The starting design was a 126-residue nanobody directed at EsiB, a bacterial protein that binds secretory immunoglobulin A. All structures and binding effects described here came from computational prediction, and none was measured at the bench.

Target sequence: MQMPSDDSLARRIESLRFAAEDGHVESMFLLGTAYAQGKGVPRDDALAARWFHQAARKGHARARTSLAYLYSVGRGVRRDPVLAYVLLSQAVAEGDPLARDLIVRLRRCLTPQQLKEAEKRVAKQLAGTR

Starting nanobody: QVQLVESGGGLVQAGDSLRLSCAASGRTSSTGTMAWFRQAPGKEREFVAAIISGFDLPYYADSVRGRFTISKDNAKNTVNLRMNSLKSEDTAIYYCAAAVFFYSGGLSSPENYDYWGQGTQVTVSS

Residues were numbered sequentially along each chain, without an antibody numbering scheme.

All three binding loops met a largely helical surface. In CDR1, Ser30 hydrogen-bonded to target Arg43. In CDR2, Phe55 and Leu57 lay against target Leu102 and Arg105, and Tyr59 hydrogen-bonded to target Asp101. In CDR3, Phe101 nestled among target Ala36, Phe52, Ser66, Tyr69 and Leu70, while Asp114 formed a salt bridge with target Lys39.

Every swap was made in the nanobody, starting from the best design so far, called the reference.

## Round 1

Serine 30 to leucine, serine 53 to glutamate, phenylalanine 101 to leucine and tyrosine 103 to arginine were together predicted to impair binding severely. No reliable pose emerged. The swaps removed the hydroxyls that bonded to target Arg43 and Gln37, shrank residue 101 and added charges, but their effects could not be separated.

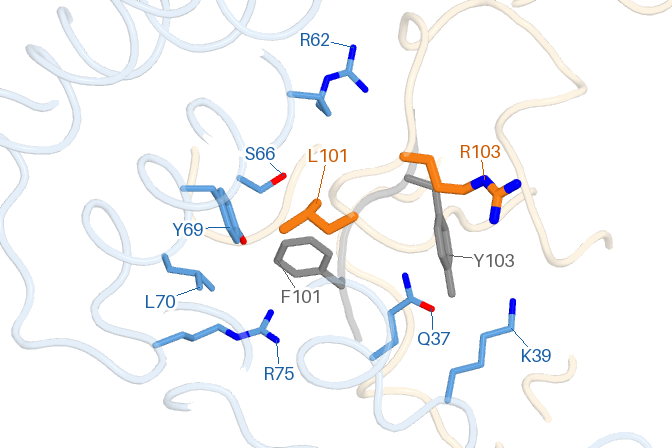
Phenylalanine 101 to leucine and tyrosine 103 to arginine near target Gln37, Arg62 and Tyr69, with old side chains gray, new ones orange and target residues blue. In every panel, a dashed line is a polar contact in that particular model; the text follows the consensus of the predictions, so the two can differ.

## Round 2

Tyrosine 103 to phenylalanine was predicted to improve binding, and became the reference. The tyrosine had hydrogen-bonded to target Gln37. Without the hydroxyl, the ring settled against target Arg62, Thr65, Ser66 and Leu98, and this packing apparently outweighed the lost bond.

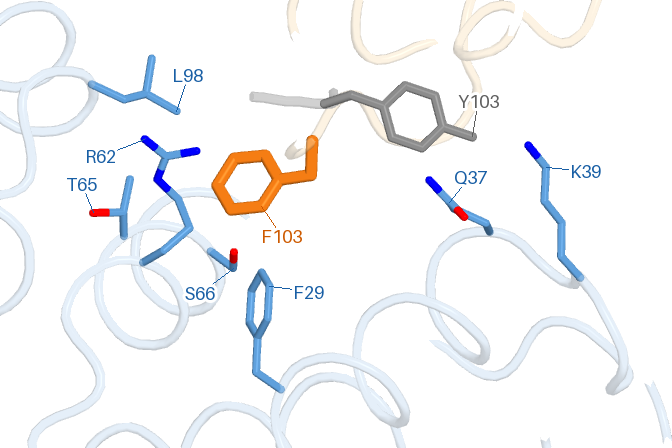
Tyrosine 103 to phenylalanine, with target Gln37, Arg62, Thr65, Ser66 and Leu98.

## Round 3

Serine 30, isoleucine 52 and phenylalanine 101 each went to leucine, and phenylalanine 103 to tyrosine. The variant was far inferior by the score and could not be placed with confidence. It gave up the serine's bond to target Arg43 and altered two well-packed CDR3 rings, leaving several possible causes.

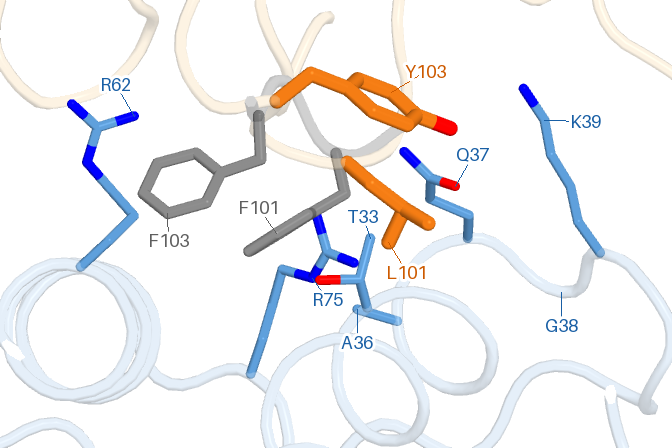
Phenylalanine 101 to leucine and phenylalanine 103 to tyrosine, overlaid on the earlier pose near target Ala36, Gln37 and Arg62.

## Round 4

Glycine 32 to threonine, phenylalanine 55 to tyrosine, valine 100 to glutamine and phenylalanine 103 to isoleucine were predicted to weaken binding greatly. The pose became uncertain. Phe55 had rested against target Tyr69, Leu102 and Leu106, where a hydroxyl might be hard to accommodate, though that swap was not tested alone.

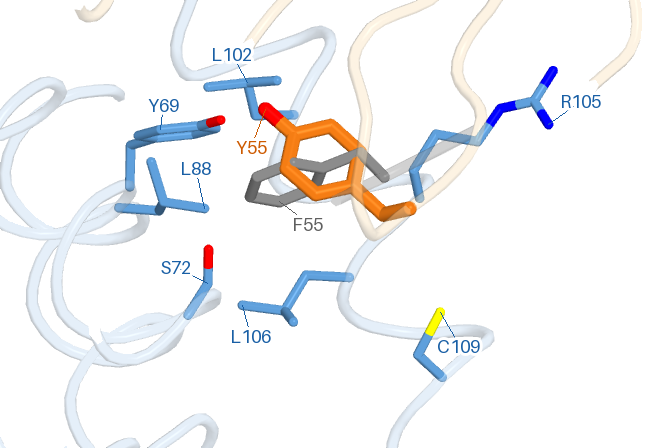
Phenylalanine 55 to tyrosine, overlaid on the earlier pose beside target Tyr69, Leu102, Arg105 and Leu106.

## Round 5

Serine 30 to aspartate, glycine 54 to isoleucine and tyrosine 59 to threonine gave a design inferior by the score, without a dependable pose. Threonine was probably too short to keep the bond to target Asp101, and isoleucine may have crowded target Val73, which the glycine had only grazed.

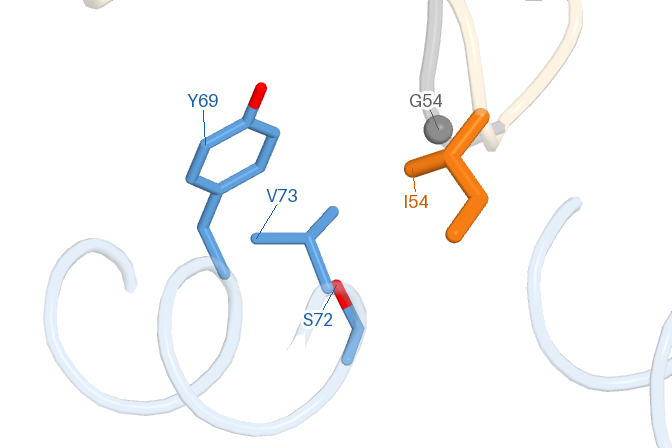
Glycine 54 to isoleucine, with target Tyr69, Ser72 and Val73.

## Round 6

Phenylalanine 101 to histidine alone was predicted to impair binding severely. The phenylalanine had occupied the mostly nonpolar pocket around target Ala36, Phe52 and Leu70, and the variant had no convincing pose. Histidine is also aromatic, but its nitrogens need polar partners, which suggested that this pocket preferred a hydrocarbon side chain.

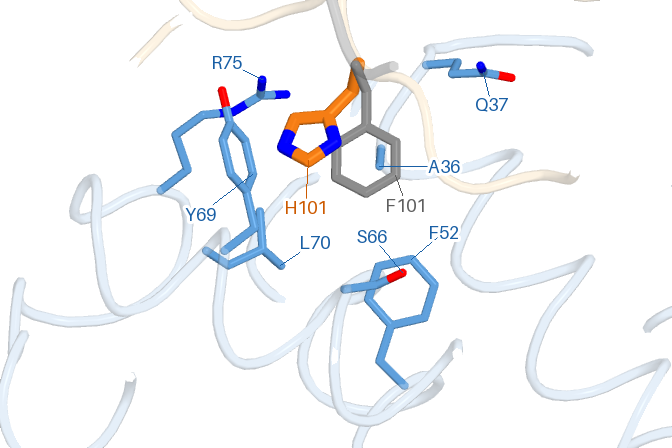
Phenylalanine 101 to histidine, with target Ala36, Phe52, Tyr69 and Leu70.

## Round 7

Arginine 27 to phenylalanine, in CDR1, was far inferior by the score and left the pose unresolved. Arg27 had sat near the like charge of target Arg43, so removing it should have eased repulsion. The contacts did not explain the result.

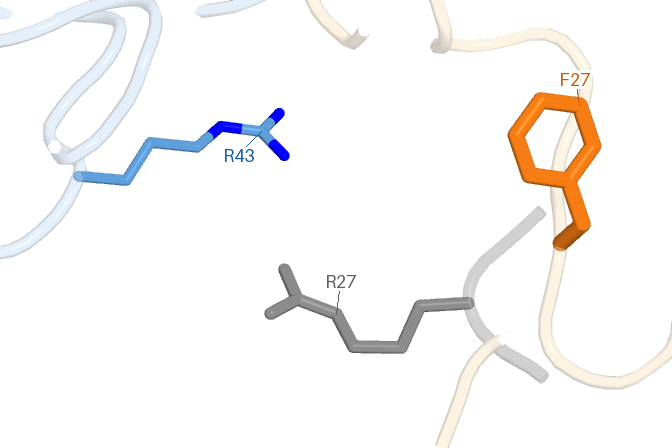
Arginine 27 to phenylalanine, overlaid on the earlier pose near target Arg43.

## Round 8

A large weakening of binding was predicted for tyrosine 59 to glycine, and no trustworthy pose remained. The swap removed both the ring and its hydrogen bond to target Asp101. Glycine may also have loosened the backbone, but the result agreed with round 5 in suggesting that the tyrosine's reach mattered.

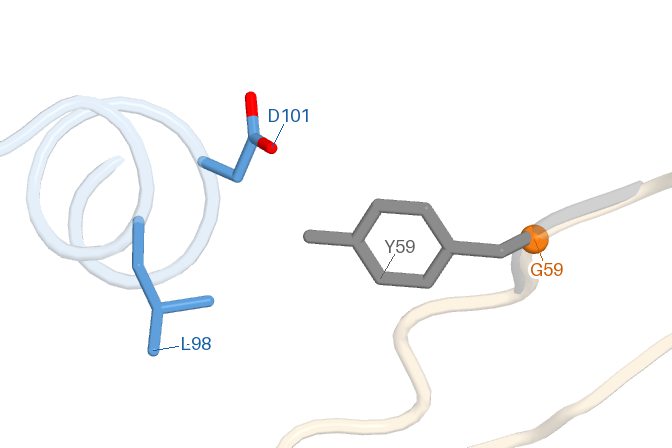
Tyrosine 59 to glycine, overlaid on the earlier pose beside target Leu98 and Asp101.

## Round 9

Leucine 57 to aspartate was predicted to impair binding. The leucine had packed against target Asp101, Leu102 and Arg105. The aspartate kept Arg105 and gained a salt bridge to target Arg108, but left the other two, while nearby backbone bonds rearranged. An exposed ion pair seemed poor compensation for lost nonpolar packing, so the round 2 design remained the reference.

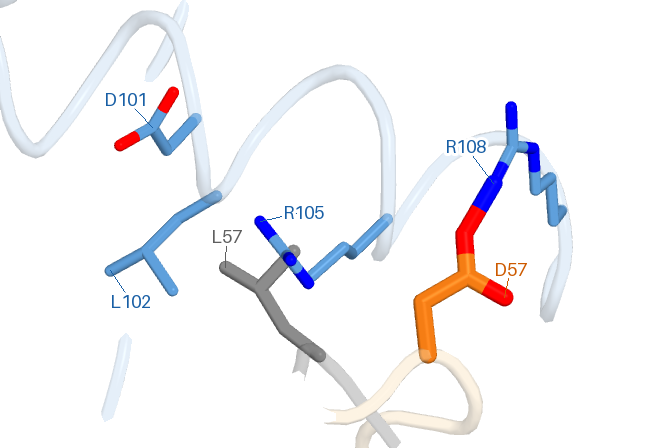
Leucine 57 to aspartate, with target Asp101, Leu102, Arg105 and Arg108.

## Round 10

Glycine 32 to alanine, glycine 54 to alanine and phenylalanine 103 to tyrosine were jointly predicted to strengthen binding, and all were carried forward. Ala32 packed against target Tyr69, which the glycine had merely brushed, while Ala54 made only light contact. The restored Tyr103 moved to target Thr33, and the backbone of binder Glu111 bonded to target Lys39.

The alanines may have stiffened their loops, though no swap could be credited individually. With round 2, this suggested that the better ring at 103 might depend on its surroundings.

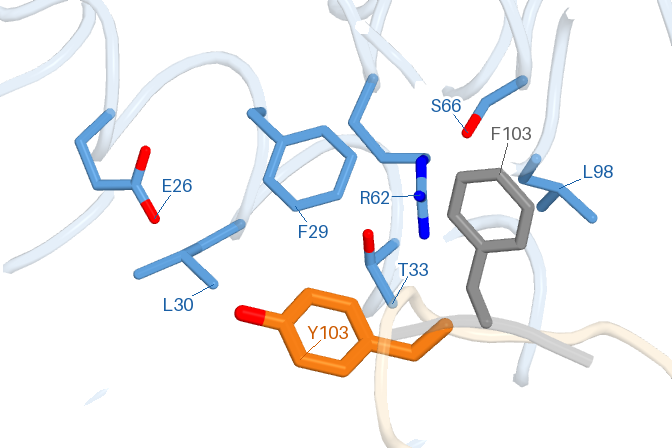
Phenylalanine 103 to tyrosine, with target Phe29, Thr33, Arg62 and Leu98.

## Round 11

Isoleucine 52 to leucine, alanine 54 to glycine and phenylalanine 102 to tyrosine proved far inferior by the score, with no credible placement. Residues 52 and 54 had only skimmed the target, whereas Phe102 had packed against target Tyr69 and Leu98. A hydroxyl there was one possible cause, and a change in CDR2 shape another.

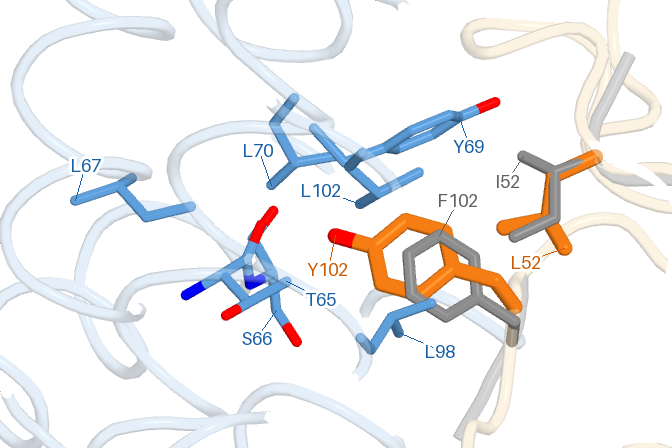
Phenylalanine 102 to tyrosine and isoleucine 52 to leucine, overlaid on the earlier pose near target Tyr69, Leu98 and Leu102.

## Round 12

Isoleucine 52 to leucine, phenylalanine 55 to leucine, phenylalanine 101 to glutamine and tyrosine 103 to asparagine were predicted to weaken binding sharply. Three contacting rings disappeared at once, and the pose was unreliable. Putting an amide in the target's Phe52 pocket echoed the polar swap of round 6, without isolating it as the cause.

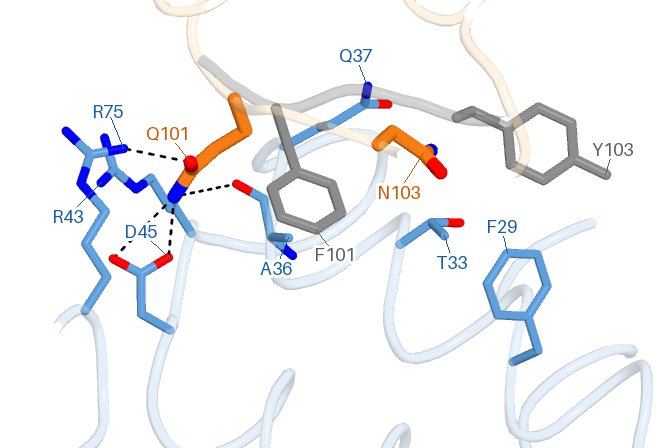
Phenylalanine 101 to glutamine and tyrosine 103 to asparagine, with target Phe29, Thr33, Ala36 and Gln37.

## Round 13

Glycine 105 to glutamine left predicted binding about the same and was not kept. Both residues made only glancing contact with target Arg62, so the longer side chain apparently found little to grip, although binder Phe102 gained contact with target Ser66.

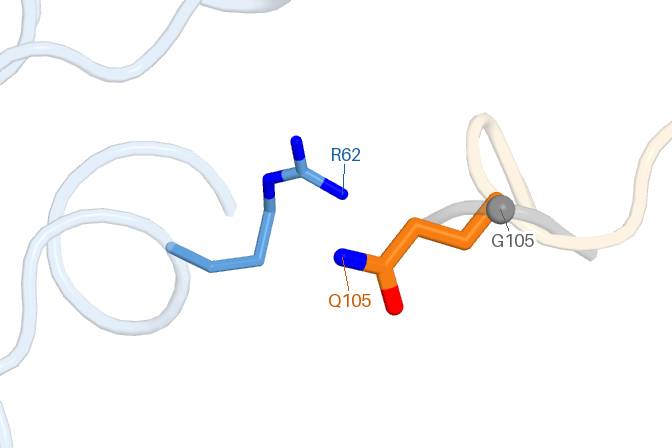
Glycine 105 to glutamine beside target Arg62.

## Round 14

Aspartate 114 to asparagine was superior by the score and became the reference. By this stage the aspartate's original salt bridge to target Lys39 had faded to a slight touch. The asparagine lightly met target Gln37 and Lys39, and binder Phe102 gained packing against target Leu102. Shedding a poorly paired charge may have helped.

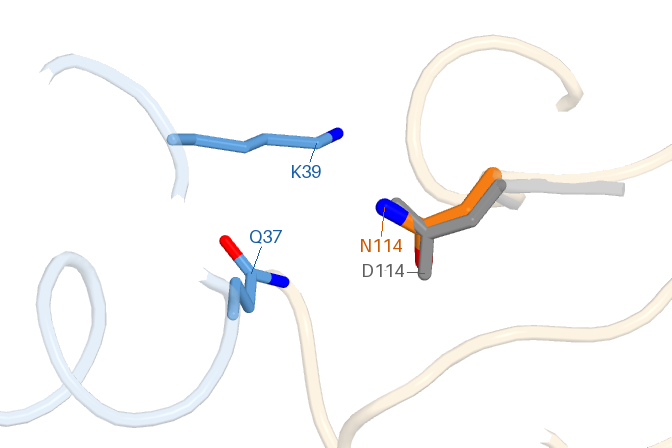
Aspartate 114 to asparagine, with target Gln37 and Lys39.

## Round 15

Valine 100 to phenylalanine was roughly level by the score, and the reference stood. The ring added packing against target Gln37, while the contact with Arg43 and the backbone bond to Arg75 persisted. Binder residues 101 and 114 gained bonds to Gln37, but Phe102 lost contact with target Thr65 and Leu102, perhaps cancelling the gains.

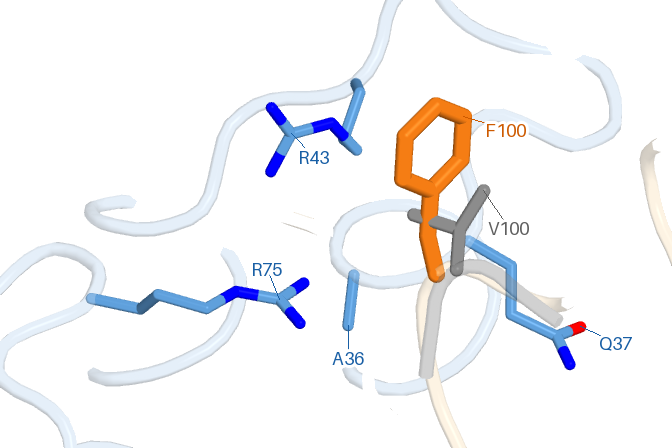
Valine 100 to phenylalanine, with target Gln37, Arg43 and Arg75.

## Round 16

Valine 100 to phenylalanine, phenylalanine 101 to leucine, serine 108 to leucine and asparagine 112 to phenylalanine were together predicted to improve binding, and were kept. Residues 100, 101 and 112 each packed against target Gln37 and made a backbone hydrogen bond with it. Leu101 retained target Ala36 and Phe52 and added Thr33, leaving Ser66, Tyr69 and Leu70. Leu108, like the serine, made no lasting contact.

The gain plausibly came from enclosing Gln37, but belonged to the combination. Phe100 alone had been neutral, and Leu101 had appeared with different partners in the poor variants of rounds 1 and 3.

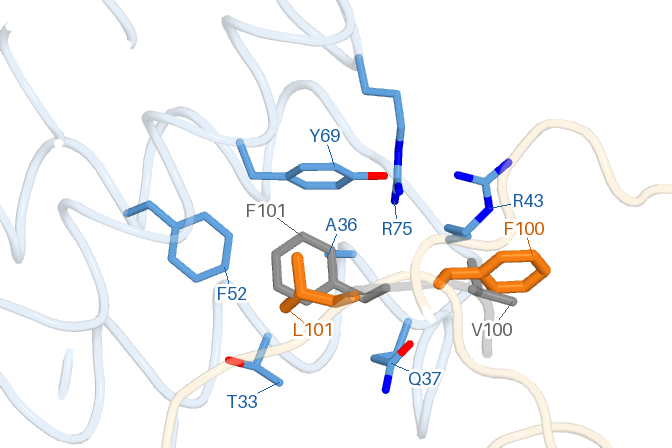
Phenylalanine 101 to leucine and valine 100 to phenylalanine, with target Thr33, Ala36, Gln37, Arg43 and Phe52.

## The final design

The round 16 design was the best overall, far superior to the start by the score and with a confidently predicted interface. It carried Ala32, Ala54, Phe100, Leu101, Leu108, Phe112 and Asn114, with residue 103 back at tyrosine.

Final nanobody: QVQLVESGGGLVQAGDSLRLSCAASGRTSSTATMAWFRQAPGKEREFVAAIISAFDLPYYADSVRGRFTISKDNAKNTVNLRMNSLKSEDTAIYYCAAAFLFYSGGLLSPEFYNYWGQGTQVTVSS

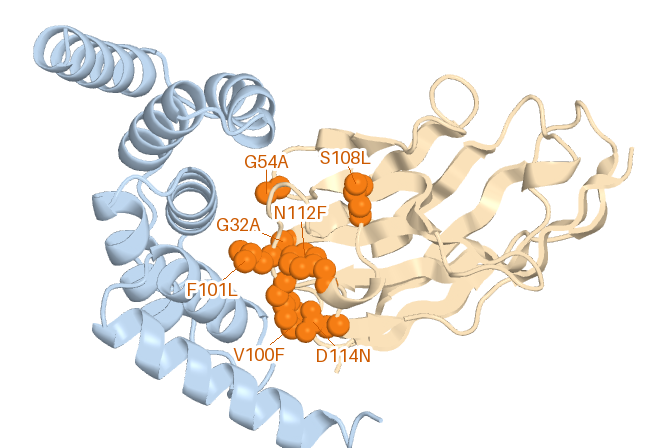
The final complex, with the target pale blue, the nanobody pale orange and side chains differing from the start as orange spheres.

## What the target wanted

The predictions favored nonpolar packing on two patches. On one, binder Phe55, Leu57 and Phe102, with a small alanine at 32, covered target Tyr69, Leu98, Leu102 and Arg105. On the other, a hydrophobic residue at 101 met target Ala36 and Phe52, with leucine succeeding in the company of Phe100 and Phe112 around target Gln37. An aromatic ring at 103 and a neutral amide at 114 were also favored. Binder Tyr59 and Ser30 supplied hydrogen bonds to target Asp101 and Arg43 and were retained.

The predictions argued against a polar side chain at 101, aspartate at 57, stripping the side chain from 59 and replacing Arg27 with phenylalanine. Leucine at 30 or 52 and tyrosine at 55 or 102 appeared only in poorly scoring combinations, so they remained suspect without being individually ruled out.